# Tuning a minibinder against a DUF4760 protein

The target was a DUF4760 domain-containing protein from an unclassified Polynucleobacter.

Target sequence: MDCNYFTARDWAYLAVSAVTISGGLVAFFWKLRADSKIASYRETIAYIDRHAAELKKGWHKAENQTASAEEIKAFLNRLEQLAGLVNKKAFDNDLVYESFWSYYYYPLQEPKIKVFLEKARINDDAVYSHYLNLANEWSSRISEEETSTSAI

Starting minibinder: DEEAVAREIRREAMDLQYDLVNDIRKVFRRDEERRRRGGGSSSDSDRSIIAAVRRLIARMARFRRALRRFGRRLLKRARRRSRSSSRASQ

Structure prediction before any mutation:
């Protein structure tokens, strides 16, 4: 039996097999993408459920000028961690933006937080860099949205 | 007065952000209950969940833009009142 050639029937089986496998791979990758998106939403919501009360408390103290240095540190550390998860695509940027953008906008207007950040970053620009990068990205996004809305 | 208006706008924005989270949690809770009752899977359910979450995100984005525009108008009015009061006291 010579195994070095293909009949038309052999080529037809290979073509059908290739189409079937390709279709299965496409369907598999689409399912993985959907599962990944749903997992991202679940993890974002779980994070908020675990941390929302402490974030609200930390911000309330910072806004009222009653936060200790340790409380400001804990507040910013939570937000730095969240920003890192967004940057690594573990959390969905749009969901986190609509859920948390205020925590990346208003604290940067508070003198105690500004001073804390300046002190923490004197010797190392990487400290709180995820927080500051995300705040800058979203500030630009907010500015662009304002311009488009005004045009209408 | 200006700071009081700004603080109130911030509180409203933060409360709306938590409302989005609660609405999305309800989407996931309903899906879990449906599956526990032996409801069908899976591709249609996944697409429905993603579409529902995207609609809630889009709705919040519209509310956020409206709240910011309204807040800027309130702060502008508060600043005009503060300037008028300062001139009157001179």
């Amino acid at each position: 039996m010579d195994c070095n050639y293909f009949t038309a029937r052999d080529w037809a089986y290979l073509a059908v097999s290739a189409v079937t496998i390709s279709g299965g791979l496409v369907a598999f990758f689409w399912k993985l993408r959907a599962d990944s998106k749903i997992a991202s939403y679940r993890e974002t919501i779980a994070y908020i459920d675990r941390h929302a009360a402490e974030l609200k408390k930390g911000w309330h103290k910072a806004e009222n000028q009653t936060a200790s240095a340790e409380e400001i540190k804990a507040f910013l550390n939570r937000l730095e961690q969240l920003a890192g998860l967004v940057n690594k695509k573990a959390f969905d940027n749009d969901l986190v933006y609509e859920s948390f953008w205020s925590y990346y906008y208003y604290p940067l207007q508070e003198p105690k937080i500004k001073v804390f950040l300046e002190k923490a970053r004197i010797n190392d620009d990487a400290v709180y860099s995820h927080y500051l990068n995300l705040a800058n990205e979203w500030s630009s996004r907010i500015s662009e949205e304002e311009t488009s809305t005004s045009a209408i | 007065d200006e700071e009081a208006v700004a603080r109130e706008i911030r509180r409203e924005a933060m409360d709306l952000q938590y409302d989005l989270v609660n609405d999305i949690r309800k989407v996931f809770r309903r899906d879990e209950e449906r599956r526990r009752r032996g409801g069908g899977s899976s591709s249609d359910s996944d697409r429905s969940i993603i579409a529902a979450v995207r609609r809630l995100i889009a709705r919040m984005a519209r509310f956020r833009r409206a709240l910011r525009r309204f807040g800027r108008r309130l702060l502008k009015r508060a600043r005009r009142r503060s300037r008028s009061s300062s001139r009157a006291s001179q």

Every structure and binding outcome here is a computed prediction, not a measurement.

## The middle of both binder helices

The first mutant, arginine 64 to glutamine in binder helix 2, reduced predicted affinity. Arg64 had lain against the target's Tyr97, Glu98 and Trp101 and formed salt bridges with Glu98 and Glu145. Glutamine is shorter and uncharged, a plausible reason, though this mutant could not be placed reliably.

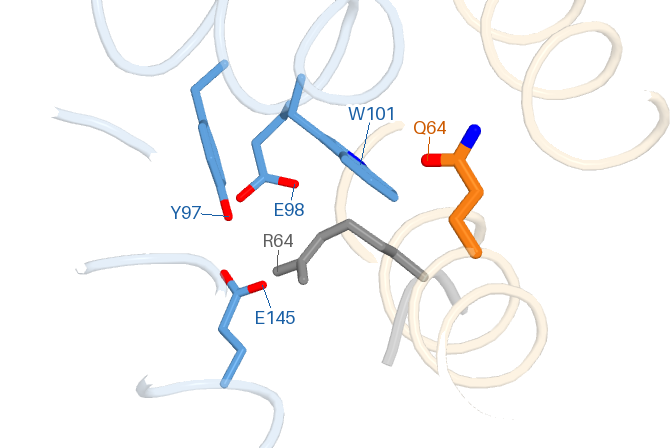
Arginine 64 to glutamine beside target Tyr97, Glu98, Trp101 and Glu145, with the old side chain gray, the new one orange and target residues blue. These views use one predicted model apiece and draw its polar contacts as dashes; the discussion ignores those that don't recur across predictions.

With tyrosine 18 to leucine in helix 1, modeled engagement of the target persisted about unchanged. The ring had rested on target Ile48 and Ala52, whereas leucine only grazed Ala52 and Lys56, suggesting that the aromatic packing contributed little.

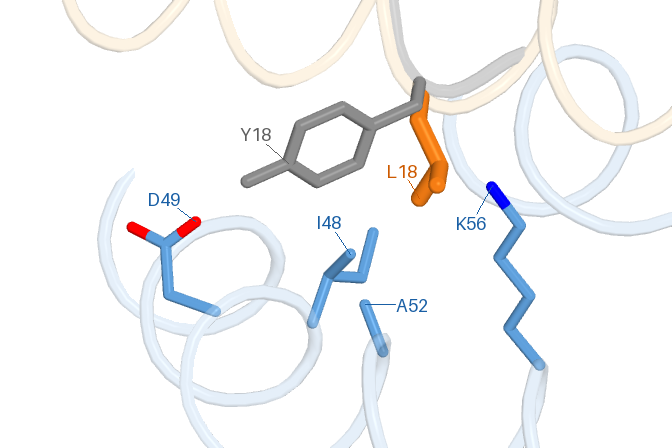
Tyrosine 18 to leucine, with target Ile48, Ala52 and Lys56.

The predicted interaction was essentially unaffected by methionine 14 to leucine, also in helix 1. Methionine had reached target Trp59, Ser102 and Tyr103; leucine kept only Tyr103. New contacts elsewhere, including binder Arg65 against target Glu145, may have compensated.

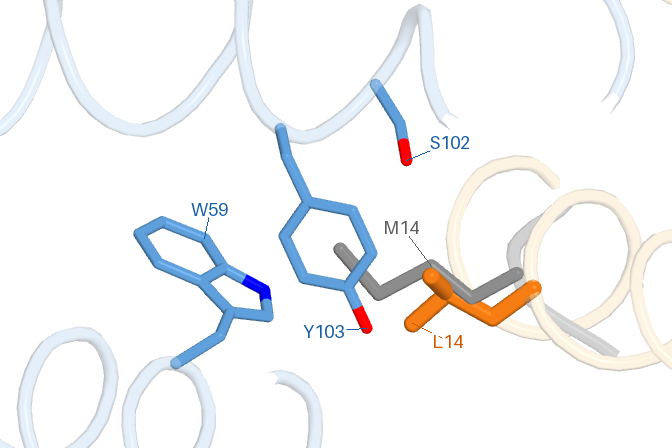
Methionine 14 to leucine, with target Trp59, Ser102 and Tyr103.

When the binder took arginine 64 to tyrosine, predicted binding went down. No trustworthy arrangement emerged, but a neutral ring presumably could not replace arginine's pairing with the target's glutamates, despite the aromatic neighbors.

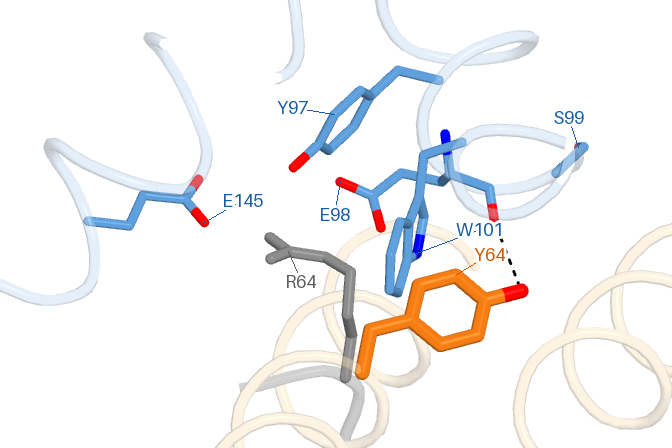
Arginine 64 to tyrosine, with target Tyr97, Glu98, Trp101 and Glu145.

## The flanks of the interface

With arginine 7 to glutamate applied to helix 1, computed binding stayed flat. Contact with target Glu63 gave way to an encounter between like charges, apparently tolerable so near the binder's end. The starting design remained the running best.

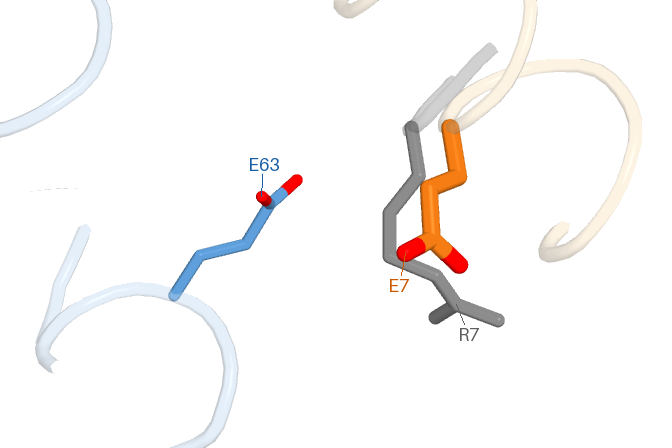
Arginine 7 to glutamate, with target Glu63.

As for arginine 54 to glutamate in helix 2, it improved predicted affinity. Arginine had merely brushed target Tyr41, while glutamate formed a salt bridge with target Lys37. That pairing probably outweighed losses elsewhere, including binder Gln17's hydrogen bond to the backbone of target Ser99. This mutant became the running best.

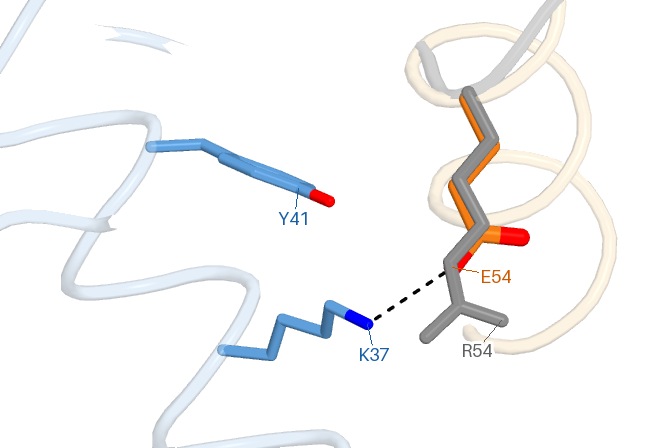
Arginine 54 to glutamate, with target Lys37 and Tyr41.

The double swap of arginine 10 to leucine and isoleucine 50 to serine sharply reduced predicted affinity. On helix 1, Arg10 had paired with target Glu63 and touched Tyr106; on helix 2, Ile50 had covered target Ala34, Lys37 and Ile38. The complex could not be modeled with confidence, and the loss of charge, nonpolar bulk or both could have been responsible.

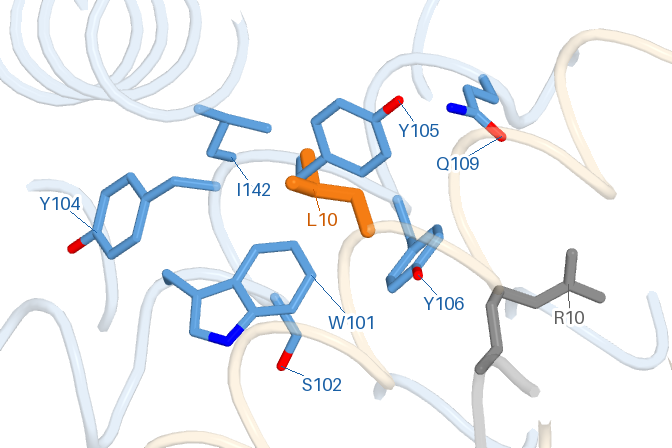
Arginine 10 to leucine, overlaid on the earlier design's pose, with target Trp101, Tyr105 and Tyr106.

Modeled engagement waned with isoleucine 50 to alanine. The small methyl group retained target Ile38 but no longer reached Ala34 or Lys37. Helix 1 also lost some packing, and its new polar contacts apparently did not make up the difference.

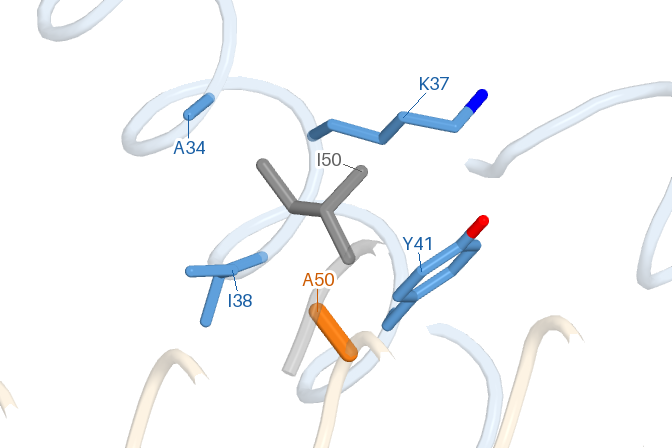
Isoleucine 50 to alanine, with target Ala34, Lys37 and Ile38.

The computed interaction was about the same after aspartate 46 to glutamate, early in helix 2. Either acid bridged to target Lys31, touched Ile38 and sat near the like-charged Asp35, so the extra length seemed to matter little.

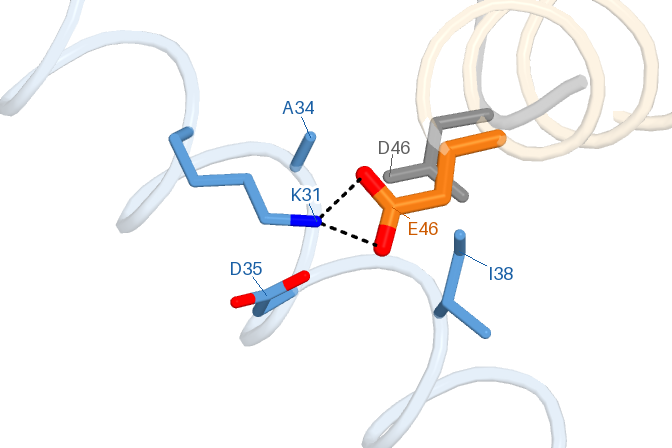
Aspartate 46 to glutamate, with target Lys31, Asp35 and Ile38.

## The target's acidic and aromatic patches

Changing binder arginine 64 to lysine sent predicted binding down. Lysine kept the salt bridge to target Glu98 and the contact with Trp101, and added a hydrogen bond to the Glu98 backbone, but lost Tyr97 and Glu145. Charge alone seemed insufficient: arginine's broad guanidinium group could span both acids.

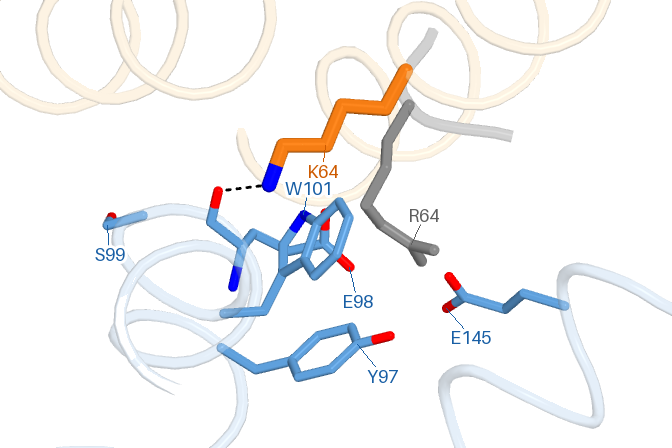
Arginine 64 to lysine, with target Tyr97, Glu98, Trp101 and Glu145.

When arginine 10 to tyrosine and aspartate 46 to proline were applied together, computed binding fell steeply. The swaps removed the binder's charged partners for target Glu63 and Lys31, and proline may have disturbed helix 2. The mutant's placement was uncertain, and neither swap could be singled out.

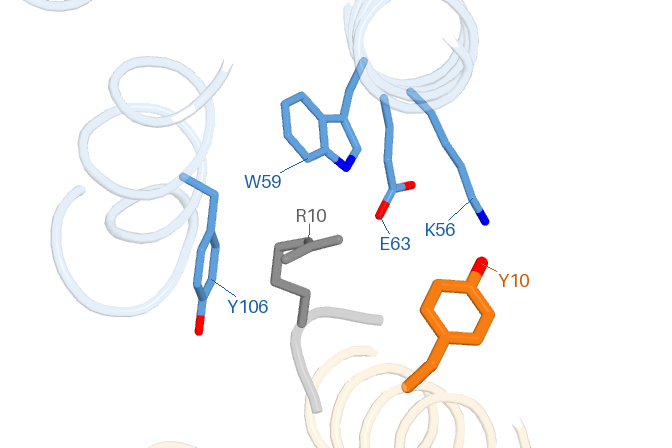
Arginine 10 to tyrosine, overlaid on the earlier design's pose, with target Trp59, Glu63 and Tyr106.

As for arginine 64 to isoleucine, it greatly weakened predicted affinity. There was no dependable model to inspect, but a short, branched hydrocarbon offers nothing to the charges of target Glu98 and Glu145. Like the other replacements here, it pointed to a need for arginine's reach, shape and charge together.

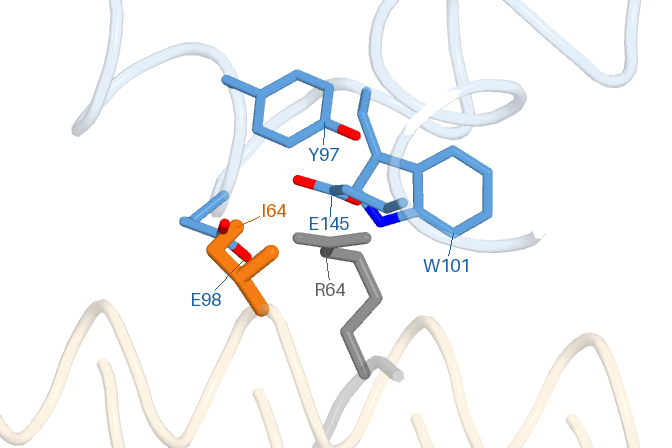
Arginine 64 to isoleucine, overlaid on the earlier design's pose, with target Tyr97, Glu98, Trp101 and Glu145.

## The nonpolar center and its rim

The valine 21 to phenylalanine swap in helix 1 lowered predicted affinity. Valine had nestled against target Ile45 and Ile48; the ring kept Ile48 but exchanged Ile45 for Leu95 and Ser99. Binder Phe28 also lost target Ile38, so the added bulk may have shifted the helix.

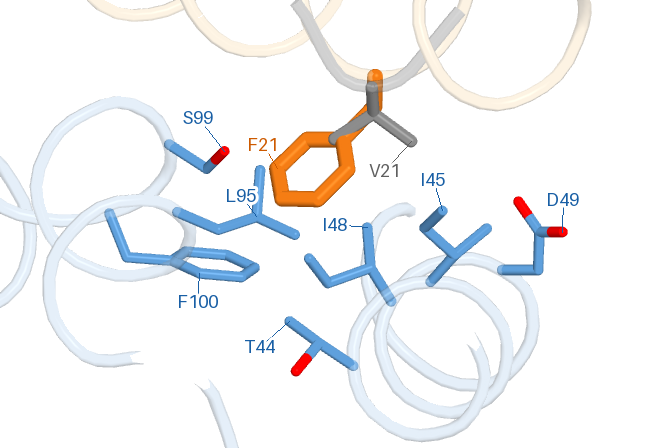
Valine 21 to phenylalanine, with target Ile45, Ile48, Leu95 and Ser99.

Computed engagement waned with serine 42 to tyrosine in the binder's loop plus arginine 68 to lysine in helix 2. Serine had skimmed target Lys31, and tyrosine found no lasting partner. Arg68 had leaned on target Trp101 and bridged to Glu146, while lysine only grazed Ile142 and Glu145. Those losses may have mattered, but the swaps were not separated.

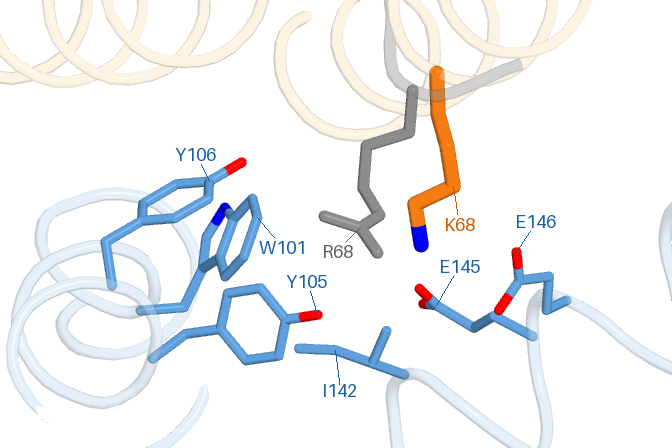
Arginine 68 to lysine, with target Trp101, Ile142, Glu145 and Glu146.

The predicted interaction suffered with binder aspartate 46 to valine. Valine touched target Ala34 and Ile38 and removed the like charge beside Asp35, but gave up the Lys31 salt bridge. Since glutamate had been tolerated, an acid seemed more useful here than extra nonpolar contact.

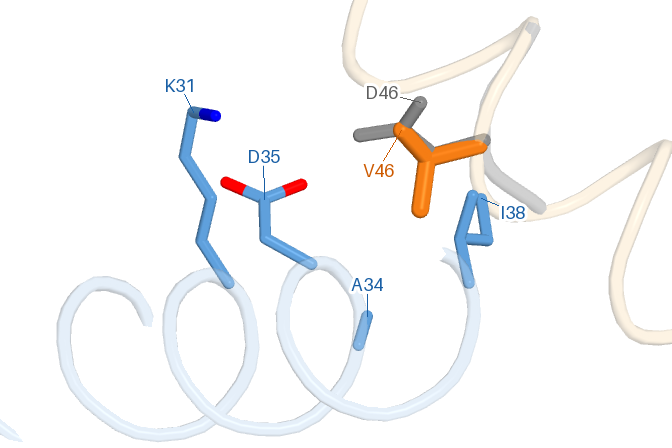
Aspartate 46 to valine, with target Lys31, Ala34, Asp35 and Ile38.

## Along the target helix bearing Asp49 and Lys56

When the binder took tyrosine 18 to glutamate, predicted binding went up. In the running best, tyrosine had lain against target Ala52 and Lys56 and hydrogen-bonded to Tyr103. Glutamate traded these for a salt bridge with Lys56. Leucine had made little difference earlier, so the gain probably came from charge rather than from removing the ring. Glu18 joined Glu54 in the running best.

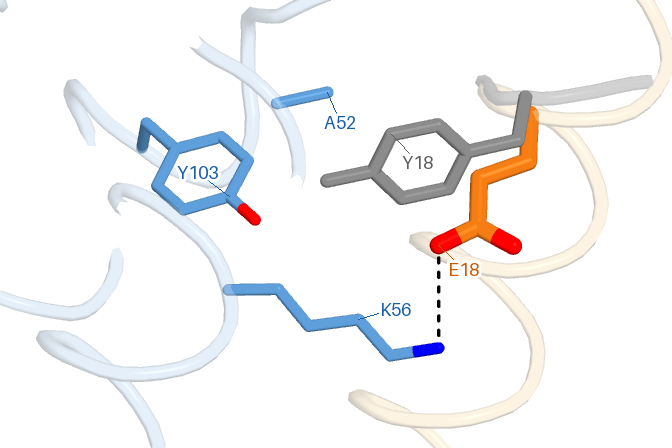
Tyrosine 18 to glutamate, with target Ala52, Lys56 and Tyr103.

With phenylalanine 28 to arginine in helix 1 and arginine 68 to leucine in helix 2 applied together, computed binding rose. Phe28 had contacted target Ile38, Tyr41 and Arg42. Arginine instead lay along Ile45, Ala46 and Asp49, forming a salt bridge with Asp49 despite the target's nearby Arg50. Binder Leu68 kept target Trp101 but lost Ile142 and the Glu146 bridge, while binder Ala13 gained contact with Trp101. Both swaps were carried forward, and neither could be credited alone.

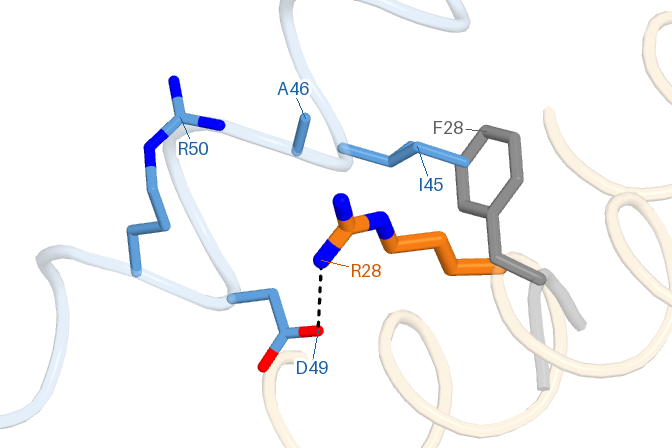
Phenylalanine 28 to arginine, with the old binder overlaid on the new pose, beside target Ile45, Ala46, Asp49 and Arg50.

## The whole interface

That mutant was the overall best. It carried Glu18, Arg28, Glu54 and Leu68, had a confidently modeled interface, and was predicted to bind far better than the starting design.

Final sequence: DEEAVAREIRREAMDLQEDLVNDIRKVRRRDEERRRRGGGSSSDSDRSIIAAVERLIARMARFRRALLRFGRRLLKRARRRSRSSSRASQ

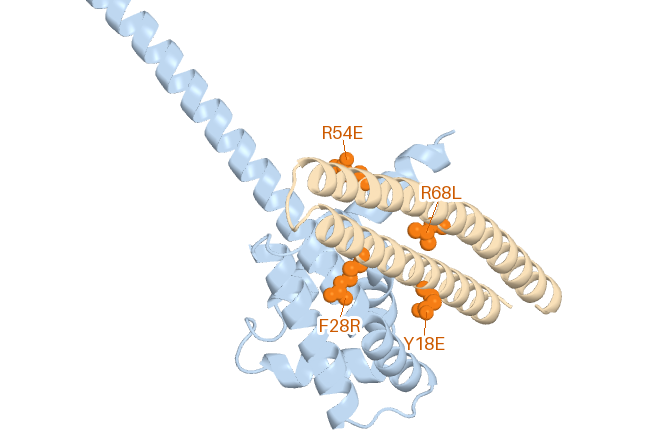
The final complex, with the target pale blue, the binder pale orange and side chains that differ from the start as orange spheres.

The predictions most consistently favored arginine at binder position 64, spanning target Glu98 and Glu145 beside Tyr97 and Trp101. They rewarded glutamates at 18 and 54, facing target Lys56 and Lys37, and Arg28 with Leu68 as a pair. For nonpolar packing, they preferred compact valine at 21 and isoleucine's bulk at 50. An acid suited position 46, although its partner in the final model was target Arg42 rather than Lys31. Binder Arg10 looked worth keeping opposite target Glu63, but was changed only in double mutants, while positions 7 and 14 tolerated the swaps tried.

The changes to avoid, by these predictions, were replacing binder Arg64, even with lysine, putting a large ring at 21, trimming 50 and removing the charge at 46.